Variants of a minibinder against a Sphingomonadaceae Hint domain protein

The binder covers a patch of β-strands and adjoining loops on a Hedgehog/Intein (Hint) domain-containing protein from Sphingomonadaceae. This surface combines hydrophobic leucine, valine and phenylalanine side chains with charged residues and exposed backbone groups. All structures and binding changes described here are computed predictions, not measurements.

Target sequence: MIGHHIIDIDGCLRATNHSSVSAEDILALGGLATRNLEVWLEIYGESWLLGPLDRVELDADTVAFFRTRAVTPVGFAFNRAERTTIALAA

Starting binder, 86 residues: MTDKEIGERLAELEGELAAAMQELLDYKRAHGKKAPYNAVDARRHKVANALKRVLDHRAENGLYDEKIFDGMIDFVNDFRRAVAAL

Co-folded model of the target and the binder:
């Protein structure tokens, strides 16, 4: 089935067949792949910065909300040693 | 679910989407640019999830049509942009 998940990227709703998305996937889906942006997952009053290895498992029952921001210049990029998978609960 | 039940549930879900959209519109009309971000955002979430329920019901019951799906998403996006301009 096509378009099983609805996501929100910077206030613009999009359909996707992906059940798991990284920050790179979100930027591509939002047409922002060539920009130097970081991606935040918004979960009811809180925001989580997605690192380069993080993945969000999309919930079939709810819309996941993402926001992009210009990368803050901090002198160097930090990479987590291990991938974090974030599952959204219905 | 019978064809009749599918149609009745679809109408109910479409009504819930319309109500959520009206709630967001009314809130922005009442508060304008002074509307708290979190309160507006909560209502935007409600609209998005109501749209998802309509689209999921259609897909699950053999009523998927790419143009309808894209069109409904575009319609809600246009509405959200219009409300944001208030």
């Amino acid at each position: 089935m096509i378009g099983h998940h609805i996501i929100d990227i910077d206030g613009c709703l999009r359909a996707t067949n992906h059940s798991s998305v990284s920050a790179e996937d979100i930027l591509a889906l939002g047409g922002l792949a060539t920009r130097n942006l970081e991606v935040w997952l918004e979960i009811y009053g809180e925001s989580w910065l997605l690192g380069p290895l993080d993945r969000v498992e999309l919930d079939a029952d709810t819309v996941a909300f993402f926001r992009t921001r210009a990368v803050t210049p901090v002198g160097f990029a930090f990479n987590r040693a291990e991938r974090t998978t974030i599952a959204l609960a219905a | 679910m019978t064809d009749k039940e599918i149609g009745e549930r679809l109408a109910e879900l479409e009504g819930e989407l319309a109500a959520a959209m009206q709630e967001l519109l009314d809130y922005k009309r009442a508060h304008g640019k002074k509307a708290p971000y979190n309160a507006v955002d909560a209502r935007r979430h409600k609209v998005a999830n109501a749209l998802k329920r309509v689209l999921d019901h259609r897909a699950e019951n053999g009523l998927y049509d790419e143009k309808i799906f894209d069109g409904m998403i575009d319609f809600v996006n246009d509405f959200r942009r219009a409300v944001a301009a208030l």

The starting design meets the target through helices 2 and 3. On helix 2, Asp41 and Arg44 face the charged patch formed by target Glu42 and Arg67, His45 and Ala48 cover target Phe65, and Asn49 and Lys52 reach the target loop spanning Ala60 to Val63. On helix 3, Ile73, Val76, Asn77 and Arg80 surround target Leu13. Each step mutates the current lead, meaning the best design so far, and is compared with it. Target residues are always labelled as such, and all others belong to the binder.

Step 1. Tyr37→Glu/Tyr64→Glu/Ile73→Trp is flagged for a predicted loss of affinity. In the starting design, Tyr37 on helix 2 only grazes target Glu42 and Arg67, Tyr64 lies in a loop without a steady partner, and Ile73 rests on target Leu13. The variant cannot be placed reliably on the target. A bulky tryptophan may crowd the leucine, or Glu37 may repel target Glu42, but the mutations cannot be judged separately. The starting design remains the current lead.

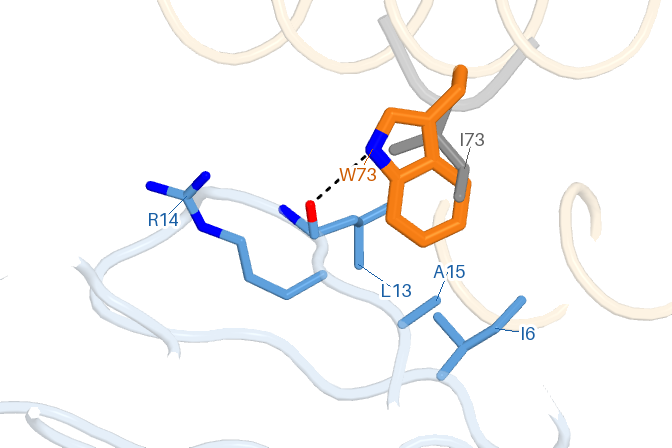
Ile73→Trp beside target Ile6, Leu13, Arg14 and Ala15, with the old side chain in gray, the new one in orange and target residues in blue. Only one of the repeated predictions is pictured each time, with dashes for its possible hydrogen bonds; the text goes by what most predictions agree on, which may be fewer bonds.

Step 2. If Ile73→Pro/Asn77→Phe/Arg80→Leu is made, predicted binding goes down. All three original helix 3 residues touch target Leu13. Asn77 also hydrogen bonds to its backbone, and Arg80 forms a salt bridge with target Asp8. No dependable binding arrangement emerges for the variant, which is dropped. Proline tends to disrupt helices, and a phenylalanine side chain cannot replace the asparagine's hydrogen bond, so either could contribute.

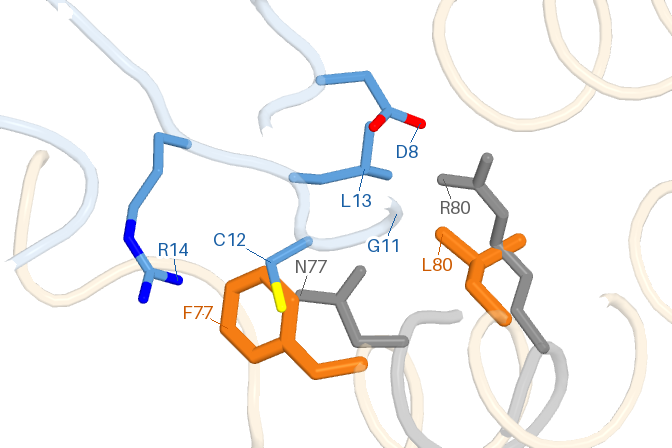
Asn77→Phe/Arg80→Leu with target Asp8, Gly11, Cys12, Leu13 and Arg14.

Step 3. Swapping in Asp41→Gln is predicted to give a much stronger binder. Asp41 forms a salt bridge with target Arg67 but also sits close to the negative charge of target Glu42. The neutral glutamine hydrogen bonds to that glutamate instead, and Tyr37 now does too. Arg44 gains a hydrogen bond to the backbone of target Gly11 and is no longer close to target Arg67. Relief of like-charge repulsion, together with the new bonds, probably outweighs the lost salt bridge. This variant becomes the current lead.

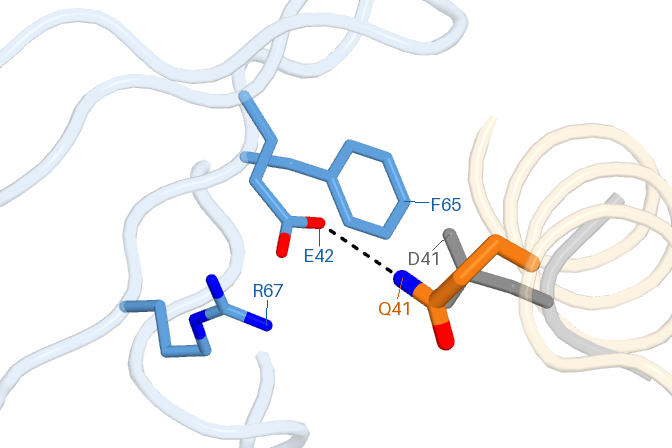
Asp41→Gln with target Glu42, Phe65 and Arg67.

Step 4. Tyr37→Lys registers a large predicted loss of affinity. In the current lead, the tyrosine lies against target Glu42 and hydrogen bonds to both it and target Arg67. Lysine finds no steady partner, and a hydrogen bond from Lys52 to the backbone of target His4 also disappears. A hydroxyl that can both donate and accept hydrogen bonds seems better suited to this mixed-charge patch than a positive charge. Tyr37 stays.

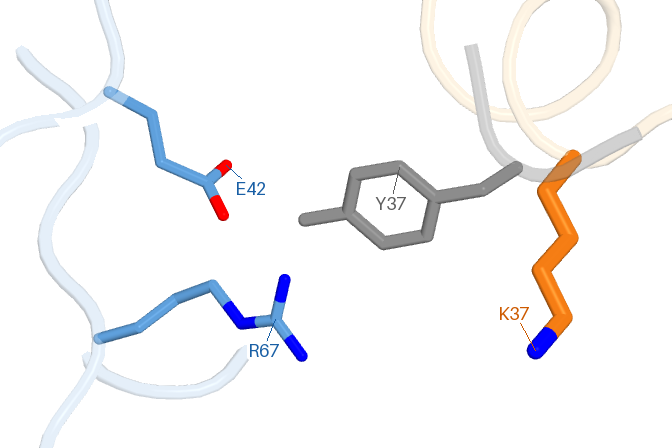
Tyr37→Lys with target Glu42 and Arg67.

Step 5. With Gln41→Arg/His45→Leu/Ile73→Leu, predicted binding falls sharply. The mutations replace the glutamine bonded to target Glu42, the histidine on target Phe65 and the isoleucine on target Leu13. The modelled complex is too uncertain to show what contacts take their place. Arg41 could be repelled by target Arg67, although altered packing at either leucine is also plausible. None of the mutations is kept.

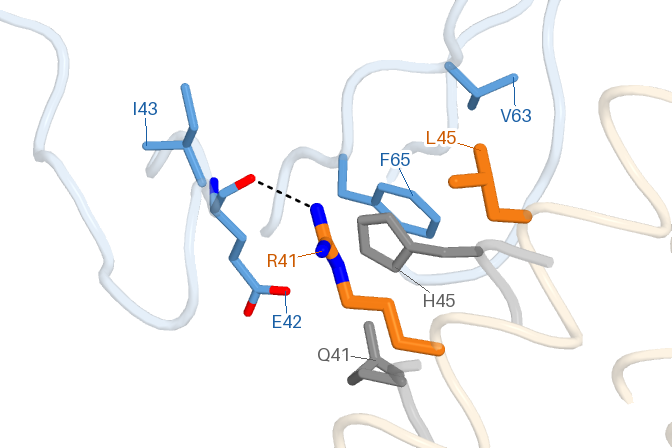
Gln41→Arg/His45→Leu with target Glu42, Ile43, Val63 and Phe65.

Step 6. Introducing Asn38→Tyr is expected to leave an about equally good binder. Asn38 on helix 2 only brushes target Gly45, whereas the tyrosine settles against this loop residue. Meanwhile, Lys52 loses its hydrogen bond to the backbone of target His4. These changes may offset each other, or both may matter little. The current lead keeps Asn38.

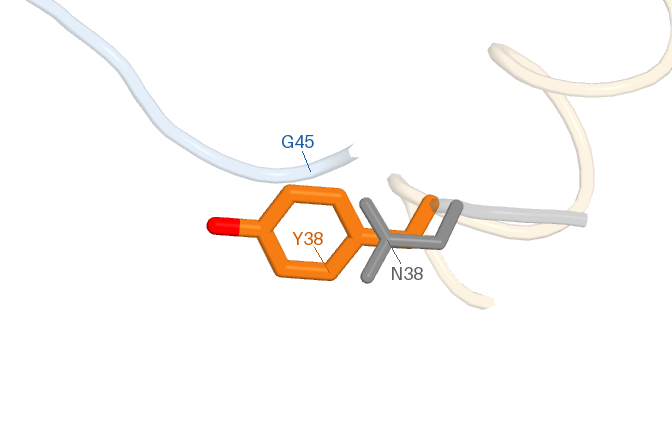
Asn38→Tyr with target Gly45.

Step 7. Gln41→Glu is flagged for a large drop in predicted affinity. Glutamate forms a salt bridge with target Arg67, but replaces the hydrogen bond to target Glu42 with a close pairing of negative charges. Arg44 again lies near target Arg67, and Tyr37 loses its bond to that residue. Added contact between Ala48 and target Leu13 does not compensate. Because glutamate and glutamine are nearly the same shape, the result points to charge as the problem, consistent with the earlier aspartate. Gln41 is retained.

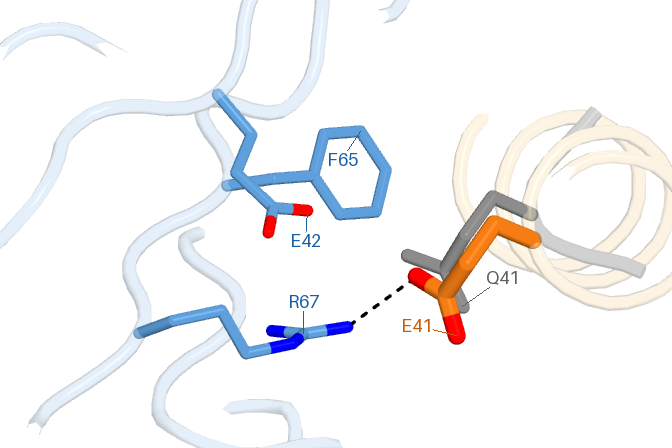
Gln41→Glu with target Glu42, Phe65 and Arg67.

Step 8. If Ala48→Leu is made, predicted binding goes down steeply. The alanine's methyl group sits against target Val63 and Phe65, in the middle of the binding face of helix 2. With leucine, the binder has no well-defined position on the target. The likely reason is lack of room: even on a hydrophobic surface, a larger side chain can hold the helix away from its other partners. Ala48 stays.

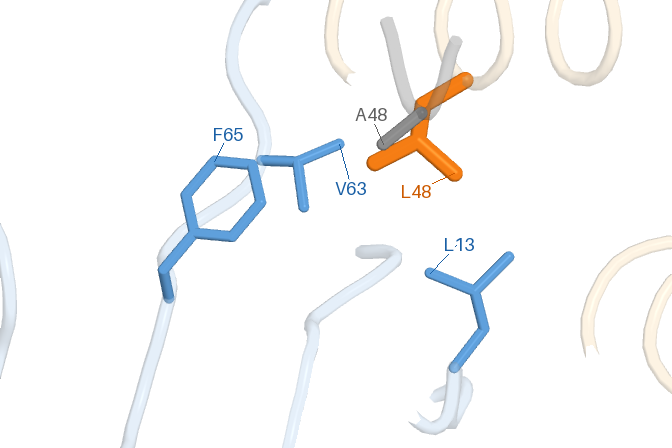
Ala48→Leu with target Leu13, Val63 and Phe65.

Step 9. Asn38→Leu registers essentially no change in predicted affinity. Like tyrosine, leucine turns a glancing contact with target Gly45 into closer packing, this time with no contact lost elsewhere. Together, the two variants suggest that covering this glycine adds little. The current lead is unchanged.

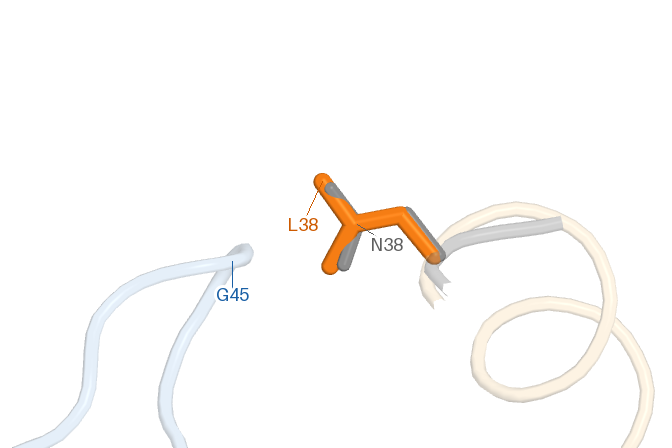
Asn38→Leu with target Gly45.

Step 10. Swapping in Gln41→Ile/His45→Ile/Lys52→Met is predicted to leave a far weaker binder. In the current lead, Gln41 bonds to target Glu42 and His45 covers target Phe65. Lys52 hydrogen bonds to the backbones of target His4 and Ala60 while lying along target Ile6 and the Ala60 to Val63 loop. The variant yields no trustworthy complex and is discarded. Its nonpolar side chains cannot form those hydrogen bonds, which may explain the loss, though no single mutation can be blamed.

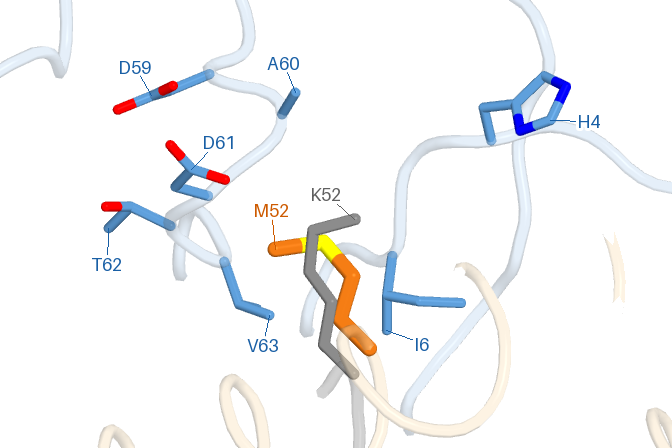
Lys52→Met with target His4, Ile6, Asp59, Ala60, Asp61, Thr62 and Val63.

Step 11. With Val76→Tyr, predicted binding goes down. The tyrosine on helix 3 keeps the valine's contact with target Leu13 and adds a hydrogen bond to target Asp8. Arg44 trades its backbone bond to target Gly11 for a salt bridge with target Asp8, while Tyr64 meets target Ile2 and Arg80 meets target Gly11. Lys52 loses its bond to target His4, and Asn77 its contact with target Cys12. The larger ring may shift the interface unfavorably, but these mixed changes do not clearly explain the result. Val76 is retained.

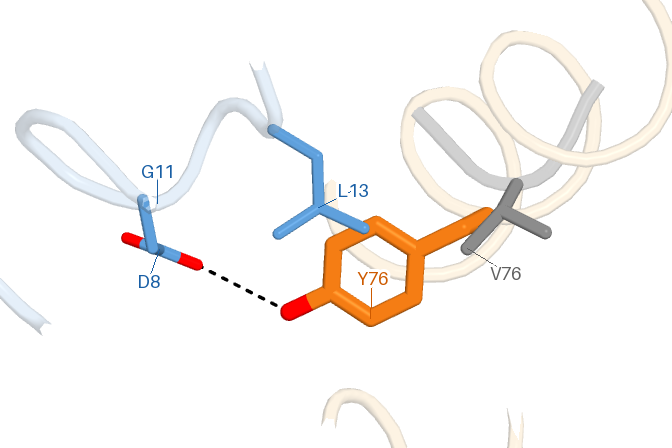
Val76→Tyr with target Asp8, Gly11 and Leu13.

Step 12. Substituting Lys52→Gln is expected to give a stronger binder. Lysine bonds to the backbones of target His4 and Ala60 and runs along the target loop. Glutamine gives up much of that loop contact, bonding to the backbones of target His4 and Ile6 and touching target His5, Ile6 and Val63. Arg44 also gains contact with target Phe65, and Ile73 with target Ile6. An amide, which both donates and accepts hydrogen bonds, may match exposed backbone better than lysine, which only donates. This variant becomes the current lead.

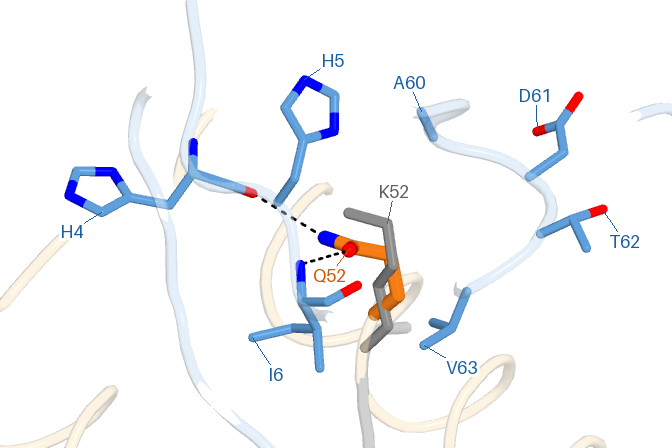
Lys52→Gln with target His4, His5, Ile6, Ala60, Asp61, Thr62 and Val63.

Step 13. Tyr37→Lys/Tyr64→Thr/Asn77→Tyr is flagged for a large predicted loss of affinity. Beforehand, Tyr37 bonds to target Glu42 and Arg67, Tyr64 touches target His4, and Asn77 fits against target Cys12 and Leu13, bonding to the latter's backbone. The variant's placement is too uncertain to assign contacts. Tyr37→Lys is costly alone in step 4 and could account for much of this loss, leaving the other mutations' effects unresolved. The current lead stands.

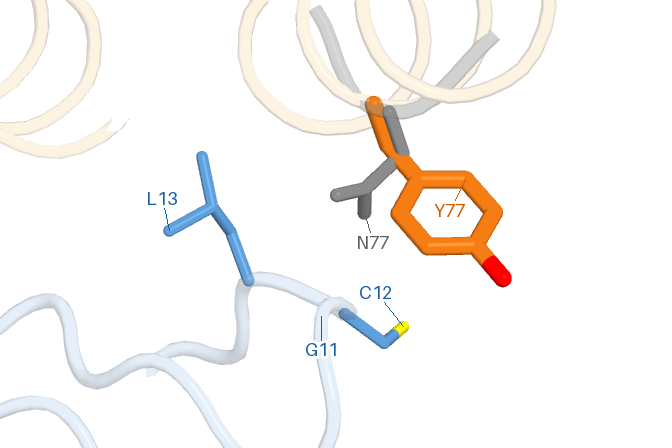
Asn77→Tyr with target Gly11, Cys12 and Leu13, shown with the variant superimposed on the earlier design's pose.

Step 14. If Ile73→Val is made, predicted binding stays about level. Isoleucine reaches target Ile6 and Leu13, whereas valine, one carbon smaller, keeps only the leucine contact. The extra reach therefore appears dispensable. With no advantage to valine, the current lead keeps Ile73.

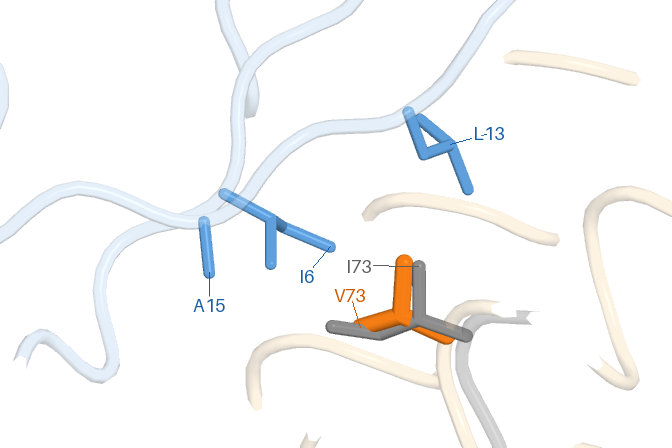
Ile73→Val with target Ile6, Leu13 and Ala15.

Step 15. Swapping in Phe69→Tyr/Asp70→Phe/Arg80→Phe is predicted to leave a stronger binder. On helix 3, neither Phe69 nor Asp70 has a steady target partner. Tyr69 now lies against target His4 and Ala15, while Phe70 only skims target Ala15. Phe80 gives up the arginine's salt bridge with target Asp8 but stays on target Leu13. Gln52 exchanges its backbone bond to target His4 for bonds to the backbones of target Asp59 and Ala60, also resting on the latter, and Tyr64 leaves target His4. Broader aromatic coverage may help, but the gain belongs to the set as a whole. All three mutations enter the current lead.

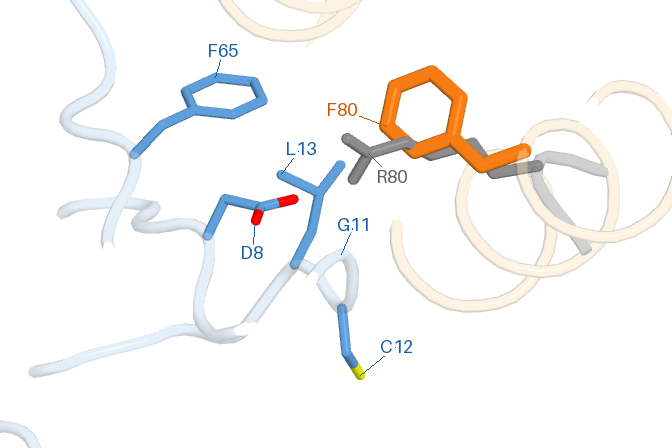
Arg80→Phe with target Asp8, Gly11, Cys12, Leu13 and Phe65.

Step 16. His45→Arg registers as roughly neutral for predicted affinity. Arginine preserves the histidine's contact with target Phe65, reaches target Tyr44 and hydrogen bonds to the backbone of target Glu42. Ala48 gains contact with target Leu13, while Tyr69 loses contact with target His4. The added contacts bring no clear benefit, perhaps because ordering a long, flexible side chain has a cost. His45 is retained.

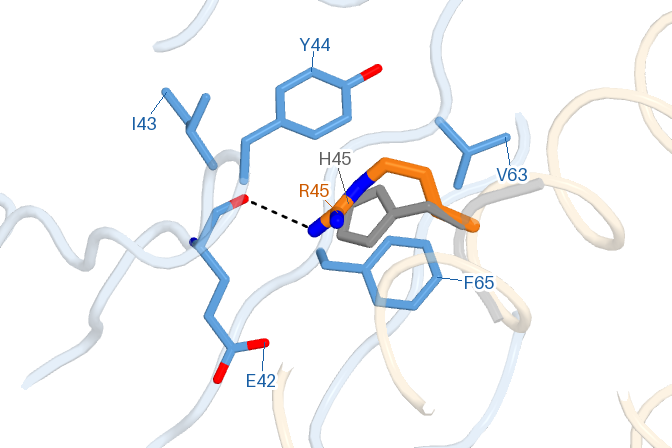
His45→Arg with target Glu42, Ile43, Tyr44, Val63 and Phe65.

The best design of the series is the step 15 variant, which carries Asp41→Gln/Lys52→Gln/Phe69→Tyr/Asp70→Phe/Arg80→Phe. Its predicted binding is far better than that of the starting design, and its interface is modelled with confidence.

Final binder: MTDKEIGERLAELEGELAAAMQELLDYKRAHGKKAPYNAVQARRHKVANALQRVLDHRAENGLYDEKIYFGMIDFVNDFFRAVAAL

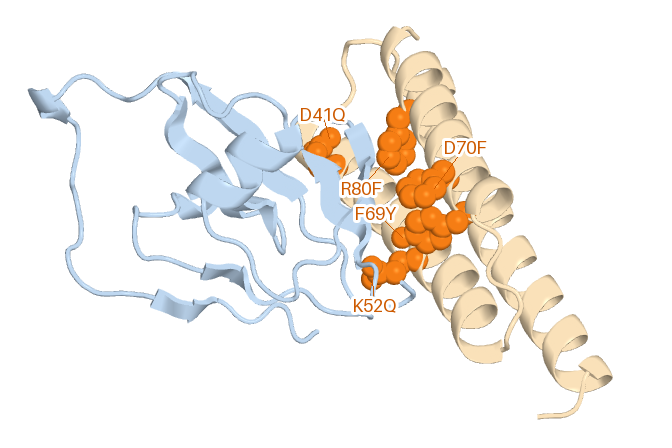
The whole final complex, with the target in pale blue, the binder in pale orange and the side chains that differ from the start as orange spheres.

At the charged patch of target Glu42 and Arg67, the predictions favor neutral hydrogen-bonding side chains, namely Tyr37 and Gln41. Over target Val63 and Phe65 they favor a small residue, Ala48, with histidine or arginine beside it at position 45. Glutamine is preferred to lysine at position 52, where it bonds to exposed target backbone. Arg44, Asn49 and Asn77 also bond to target backbone, and Arg44 pairs with target Asp8, although none of these positions is tested alone.

Around target Leu13, the favored design places isoleucine or valine at position 73 and valine at position 76, with Tyr69, Phe70 and Phe80 supported as a group. Position 38 tolerates the larger residues tried without benefiting from them. The predictions argue against a negative charge at position 41, lysine at position 37 and added bulk at positions 48 or 76, even where a mutation offers a new salt bridge or hydrogen bond.